User: The target is a salivary lipocalin from Triatominae, the blood-feeding kissing bugs, and the binder is a 64-residue minibinder.

Target sequence: MKTCIALTFVGILTCAYAKHVTSGNCEEPNEDKMKNFDHTKLFKGTWYVSHVKKVPSPNVCHNFTVNQKDGKYIFGLGKEGNVNKVDCTAKKKETNLKKLTFNCISDNNVAFQSVYIVLGTDYDDYAVFYNCATLFGRKADNYVVIRRESGNEEIPEEAKGLTDNLNLNKCSEIKKRKAV

Starting binder: NKAYEKALRIIFMLKWLEGDPEFSLDLSGEEQLAAAKKYAEENPEYREMLKEIYEKYKDEYGEQ

Folding the sequences together gives this model.
């Protein structure tokens, strides 16, 4: 089965033996569904992950806090004392773009980008986004629902059009698998 | 070997980005390298990725 099927679709190459397709290409979900987006209202304060599409491990269900300083959005991960293991920054721009790119660097000097594409939010309760981190031409991406209230897993009615086809997993269910 | 070490750090960070709990930011720098090395030894696709990263960075560190 090493012969690629060229007769099925023009421009699509199908190989029965392609075991790993390594792509650095993030998805580009349609951003037109949210008209008056204001990133200054979204990228502040604390958010709690309630749902994820991909579950490589239970630890995808975490929280994060975004601060603003010197015209930038800033968050850190893996805090040890007063030092973060990963620091991420994005410049605050004058435009109301639904796509923000954070430039991240680890304490071991590995630099990567993390792109957030906002699919919908009301700023004060929920957001749905696509996140794609890229490093060395590879990607780690997910669809995520975040909430201002920890433990709230009821998807708001206005968000169901965004989430119904994503086959999301609840973080409460993911965490139960660890608690055996 | 700086290029090899860089490649292991990149693999660690990719696994952490994927949410793998064994690739915790709580690990020391040495523990991070050991975890990435073990994972690449046990997982063929990451073994090939380690080679790709090393080949990309080896010229950068050895060019001068």
């Amino acid at each position: 089965m090493k012969t690629c099927i060229a007769l099925t679709f023009v421009g699509i190459l199908t190989c029965a033996y392609a075991k790993h397709v390594t792509s650095g290409n993030c998805e580009e979900p349609n951003e037109d569904k949210m008209k008056n987006f204001d990133h200054t209202k979204l990228f502040k304060g604390t958010w709690y992950v309630s749902h994820v599409k991909k579950v490589p491990s239970p630890n995808v269900c975490h929280n994060f806090t975004v601060n603003q300083k010197d015209g930038k959005y800033i968050f850190g991960l893996g805090k040890e004392g007063n030092v973060n293991k990963v620091d991420c920054t994005a410049k605050k721009k004058e435009t109301n773009l639904k796509k923000l790119t954070f430039n991240c660097i680890s304490d071991n000097n590995v630099a990567f980008q993390s792109v957030y594409i906002v699919l919908g939010t009301d700023y004060d309760d929920y957001a749905v986004f696509y996140n794609c981190a890229t490093l060395f031409g590879r990607k780690a991406d997910n669809y995520v629902v975040i909430r201002r209230e920890s433990g709230n897993e009821e998807i708001p009615e206005e968000a169901k059009g965004l989430t119904d086809n994503l086959n999301l997993n609840k973080c409460s269910e993911i965490k139960k698998r660890k608690a055996v | 070997n700086k290029a090899y070490e860089k490649a292991l750090r990149i693999i660690f960070m990719l696994k952490w980005l994927e949410g793998d709990p064994e690739f915790s930011l709580d690990l020391s720098g040495e523990e991070q390298l050991a975890a990435a090395k073990k994972y690449a030894e046990e997982n063929p696709e990451y073994r090939e990725m380690l080679k790709e990263i090393y080949e990309k960075y080896k010229d950068e560190y050895g060019e001068q």

What does the site look like?

Expert: All structures and binding outcomes here are computed predictions, not measurements. The site combines hydrophobic target residues, including V86, V110, F112, L135 and F136, with polar ones such as N108 and R138. The binder's first helix lays I10, M13, L14, W16 and L17 across the target's strands, while its third helix meets target F136 and R138. Each step modifies the parent sequence, meaning the best binder so far.

User: Does D26N with D59K make the association less stable?

Expert: No, the predicted association becomes more stable. Neither binder position, 26 in a loop or 59 in the third helix, has a steady target contact before or after, so contacts don't explain the gain. Both substitutions enter the parent sequence.

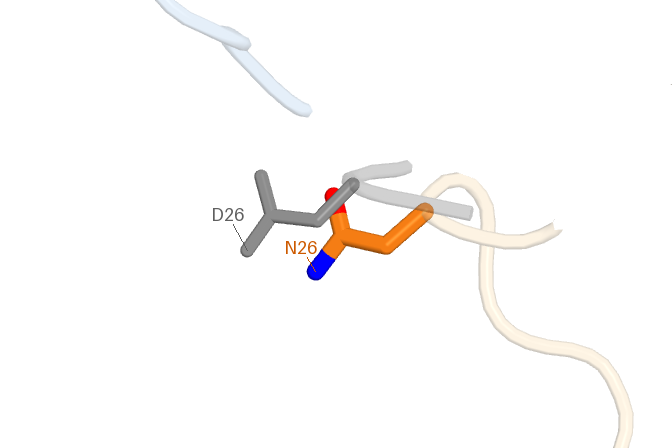
Binder D26N has no target residue near enough to draw; close-ups show old side chains in gray, new ones in orange and target residues in blue. The close-ups each come from a single predicted structure, whose polar contacts are dashed; a bond that most other predictions lack is treated as absent in the text.

User: Is E18D likely to be harmful to binding?

Expert: No, it is predicted to be beneficial. In the first helix, E18 only grazes target P56 and A140, whereas D18 hydrogen-bonds to the backbone of target H20 and V21 and rests against V21. The shorter side chain probably positions its carboxylate better for this loop. Binder R9 also gains a hydrogen bond to the backbone of target N108, and binder E45 a salt bridge with target K19. D18 is kept.

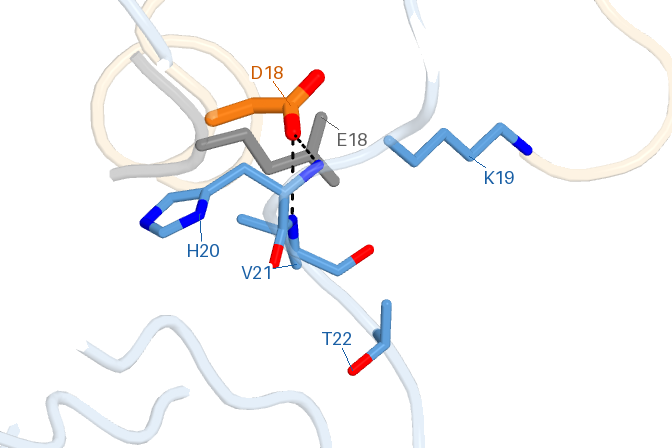
Binder E18D with target K19, H20, V21 and T22.

User: What happens to binding if we go with L14F and I53E?

Expert: Predicted binding gets much weaker. In the parent sequence, L14 lies against target L135 and R138, and third-helix I53 against target F136. The variant cannot be placed reliably. Crowding by the ring or a charge beside an aromatic surface could be responsible, and neither substitution is kept.

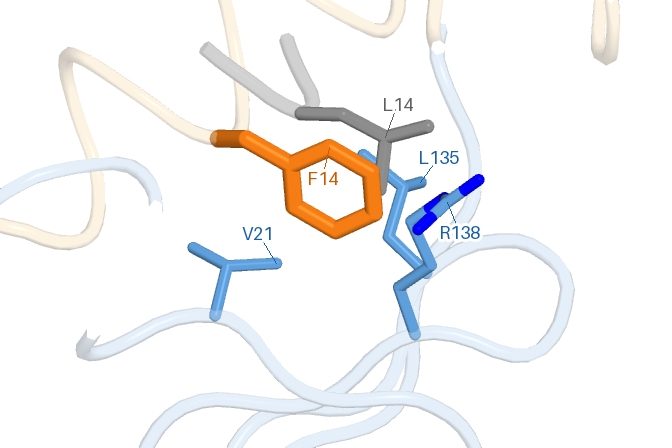
Binder L14F with target V21, L135 and R138.

User: Claim: the I10V, L14A variant binds better than the parent sequence. Agree or disagree?

Expert: Disagree; it is predicted to bind far worse. Binder V10 retains the contacts with target V110 and L135 and adds F136, but A14 hardly reaches target L135 and R138. The binder shifts and, despite new contacts elsewhere, its D18 loses target H20 and V21. The smaller pair may lack the bulk to seat the first helix, and is dropped.

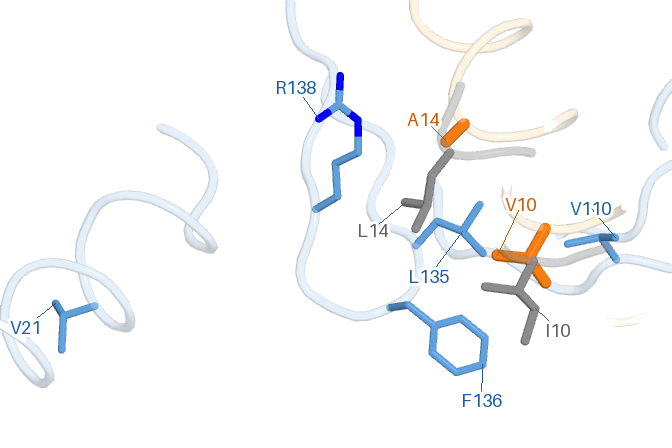
Binder I10V and L14A with target V21, V110, L135, F136 and R138.

User: Would D18E with I53L tighten or loosen the grip on the target?

Expert: Loosen it greatly, the prediction says. Binder L53 still meets target F136 and E18 still touches target V21, but the hydrogen bonds to the H20 and V21 backbone vanish, as do binder R9's hydrogen bond and E45's salt bridge. Reversing the earlier gain probably matters, though I53L may contribute. The parent sequence stands.

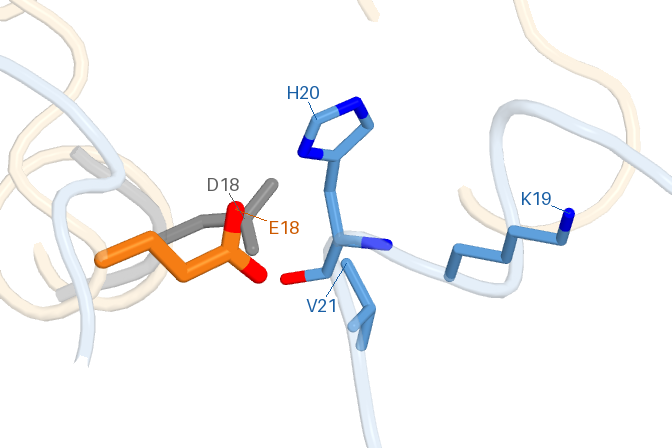
Binder D18E with target K19, H20 and V21.

User: Estimate whether R9T improves, impairs or maintains binding.

Expert: It is expected to maintain it. In the first helix, threonine gives up arginine's hydrogen bond to the backbone of target N108, but stays against that residue and also touches target V110. The bond appears dispensable or compensated. With no clear gain, R9 stays.

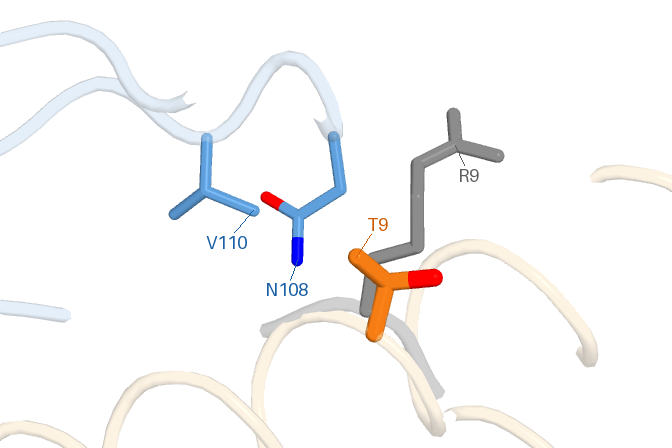
Binder R9T with target N108 and V110.

User: Does M49V make the association less stable?

Expert: No, computed stability is about the same. Either side chain rests against target R138 from the third helix, suggesting that this contact doesn't need methionine's length. The parent sequence keeps M49.

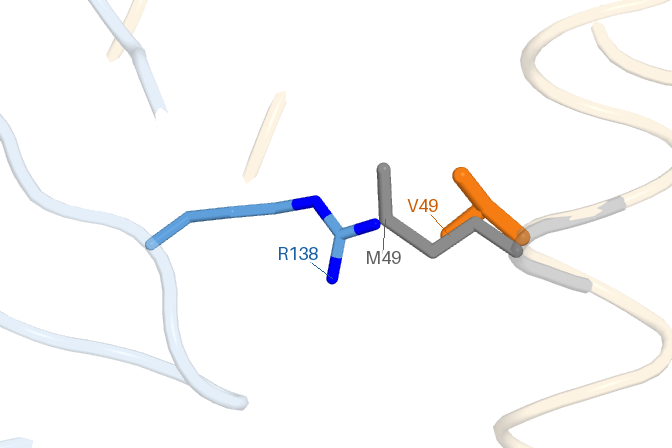
Binder M49V with target R138.

User: Is D18E with E45D likely to be harmful?

Expert: Yes, it is predicted to harm binding. The binder shifts, and position 18 exchanges its bonds to target H20 and V21 for a hydrogen bond between its own backbone and that of target C15. Third-helix D45 lacks E45's salt bridge with target K19, and binder R9 loses its hydrogen bond. Both substitutions preserve charge, so side-chain length probably matters. Neither is kept.

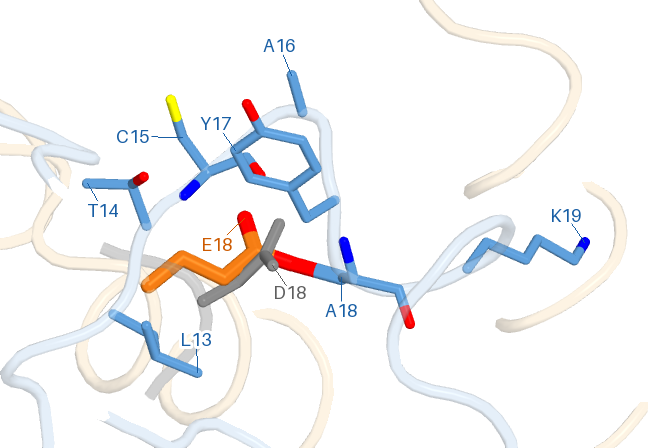
Binder D18E with target residues L13 through K19, including C15.

User: What happens if we go with L17K and K56I?

Expert: Modelled binding gets much weaker. Binder L17 sits against target F112 and L135, while K17 finds no lasting partner. The binder docks differently, with third-helix position 56 moving from target F136 to T3. A charge on the hydrophobic face is a plausible cause, but this step doesn't isolate it. Both are discarded.

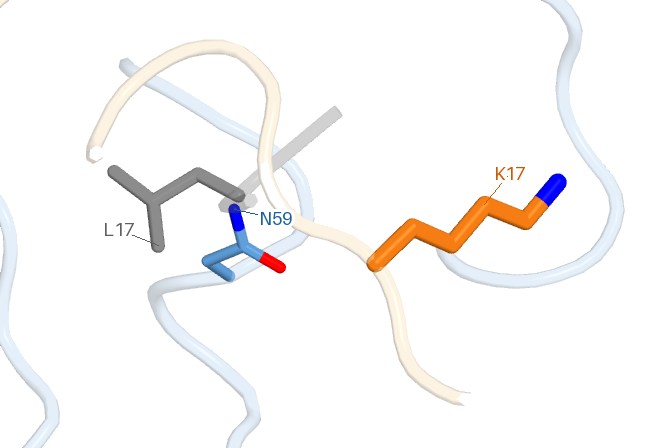
Binder L17K with target N59, the old binder superimposed on the new pose.

User: Claim: L14E makes a better binder than the parent sequence. Agree or disagree?

Expert: Disagree; predicted binding is far worse. Leucine fits against target L135 and R138, but with glutamate no dependable arrangement emerges. Although the nearby arginine offers an opposite charge, this spot seems to need nonpolar packing, and burying a carboxylate is costly. L14 stays.

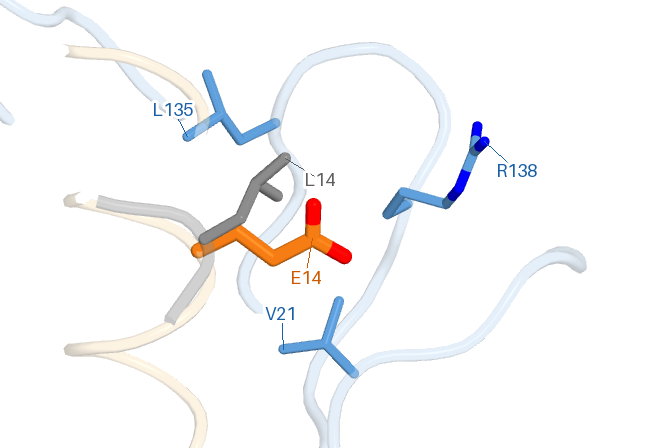
Binder L14E, overlaid on the earlier pose, with target V21, L135 and R138.

User: Would D18S with L25E tighten or loosen the grip?

Expert: It is predicted to loosen it sharply. Binder S18 touches target H20 without aspartate's hydrogen bonds. In the binder's loop, L25 leans on target K85, whereas E25 merely brushes target N82 and N84. The binder shifts, and its W16 leaves target F112. Either lost anchor could explain the decline, and the parent sequence is unchanged.

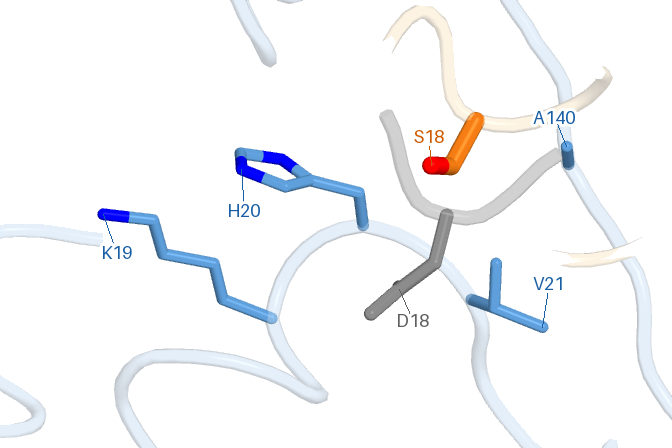
Binder D18S with target K19, H20, V21 and A140.

User: Estimate whether G19T with I53E improves, impairs or maintains binding.

Expert: It is expected to impair it severely. Binder G19, in the loop after the first helix, only skims target P56 and S57, while I53 contacts target F136. The variant has no trustworthy placement. Both variants containing I53E fare this way, suggesting that glutamate suits that position poorly, although losing glycine's flexibility could also hurt. Neither substitution is kept.

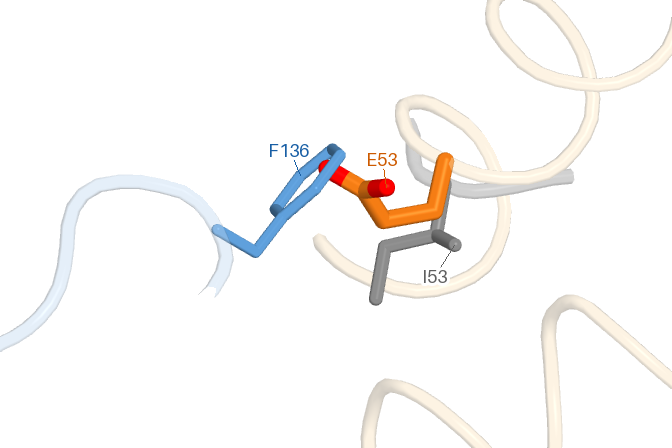
Binder I53E, overlaid on the earlier pose, with target F136.

User: Does R9F with E52K make the association less stable?

Expert: No, the modelled association becomes more stable. Binder F9 lies against target N108 without arginine's hydrogen bond, and third-helix K52 touches target F136 as E52 does. The contacts don't reveal why this helps. The ring may offer a broader packing surface, or lysine may suit an aromatic neighbor better. Both substitutions join the parent sequence.

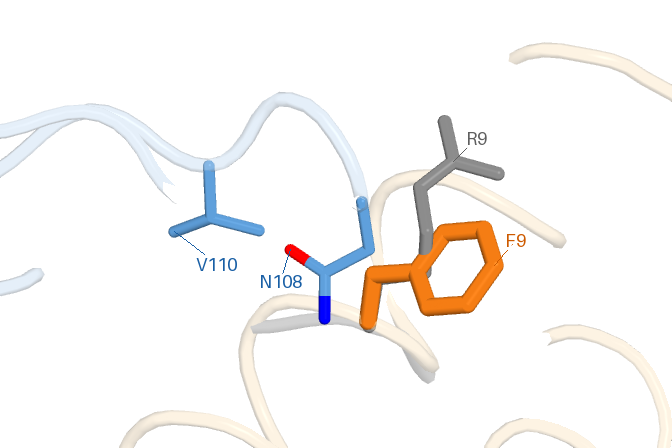
Binder R9F with target N108 and V110.

User: Is E45G likely to be harmful?

Expert: Yes, the predicted harm is large. Binder E45 now forms salt bridges with target K19 and R138, and with glycine the binder's placement becomes uncertain. Removing the carboxylate rules out those bridges, and glycine may also destabilize the third helix. E45 stays.

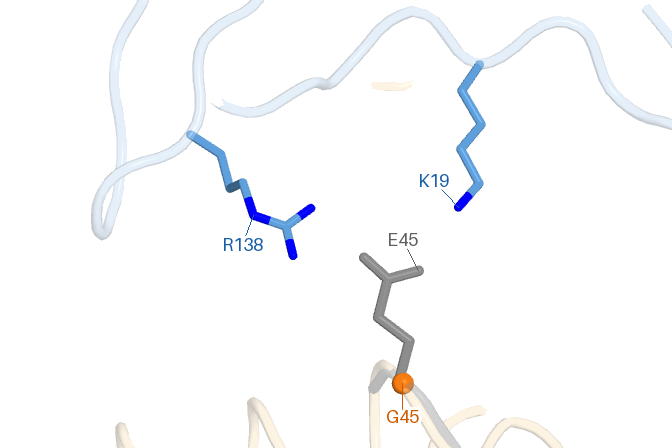
Binder E45G, overlaid on the earlier pose, with target K19 and R138.

User: What happens to binding with A7L?

Expert: It is predicted to get much weaker. Neither residue at this first-helix position steadily touches the target, yet the binder shifts. Its I10 loses target L135, and its M13 leaves target S106 and N108 for F112. New contacts, including a salt bridge from binder D18 to target R138, don't compensate. Leucine may disturb the binder's own packing, and A7 is retained.

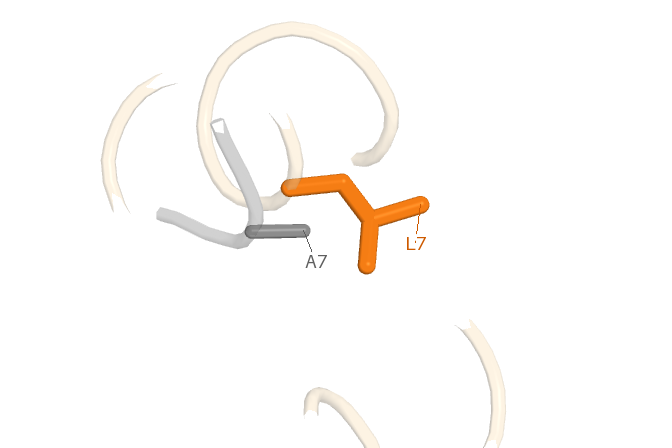
Binder A7L, with the old binder superimposed on the new pose and no target residue near enough to draw.

User: Which design is best overall?

Expert: The one carrying R9F, E18D, D26N, E52K and D59K. It is predicted to bind far better than the starting binder, with a confidently modelled interface.

Its sequence is: NKAYEKALFIIFMLKWLDGDPEFSLNLSGEEQLAAAKKYAEENPEYREMLKKIYEKYKKEYGEQ

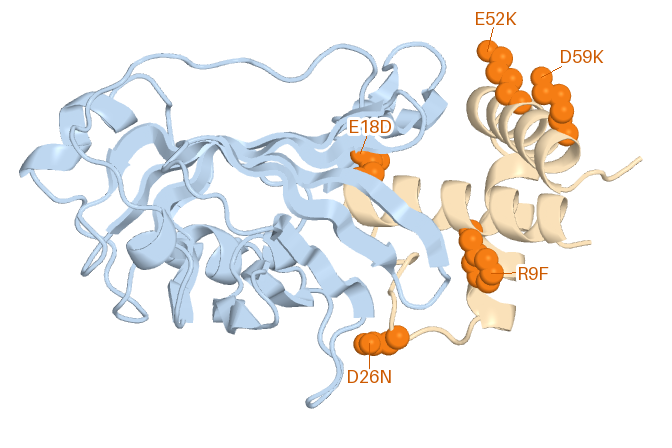
The final complex, with the target in pale blue, the binder in pale orange and side chains that differ from the start as orange spheres.

User: What does this target want from a binder?

Expert: The predictions favor a hydrophobic helix face, with binder I10, M13, L14, W16 and L17 covering target V86, V110, F112 and L135. They also favor acids of specific length on the binder: aspartate at 18 for the backbone of target H20 and V21, and glutamate at 45 for target K19 and R138. Binder K52, I53 and K56 supply nonpolar surface around target F136. Binder positions 9 and 49 are more tolerant, with F9 favored in combination with K52.

They argue against glutamate at binder position 14, glycine at 45 and leucine at 7. Less certainly, since these substitutions come in pairs, they also discourage resizing L14 or placing charges at 17, 25 and 53.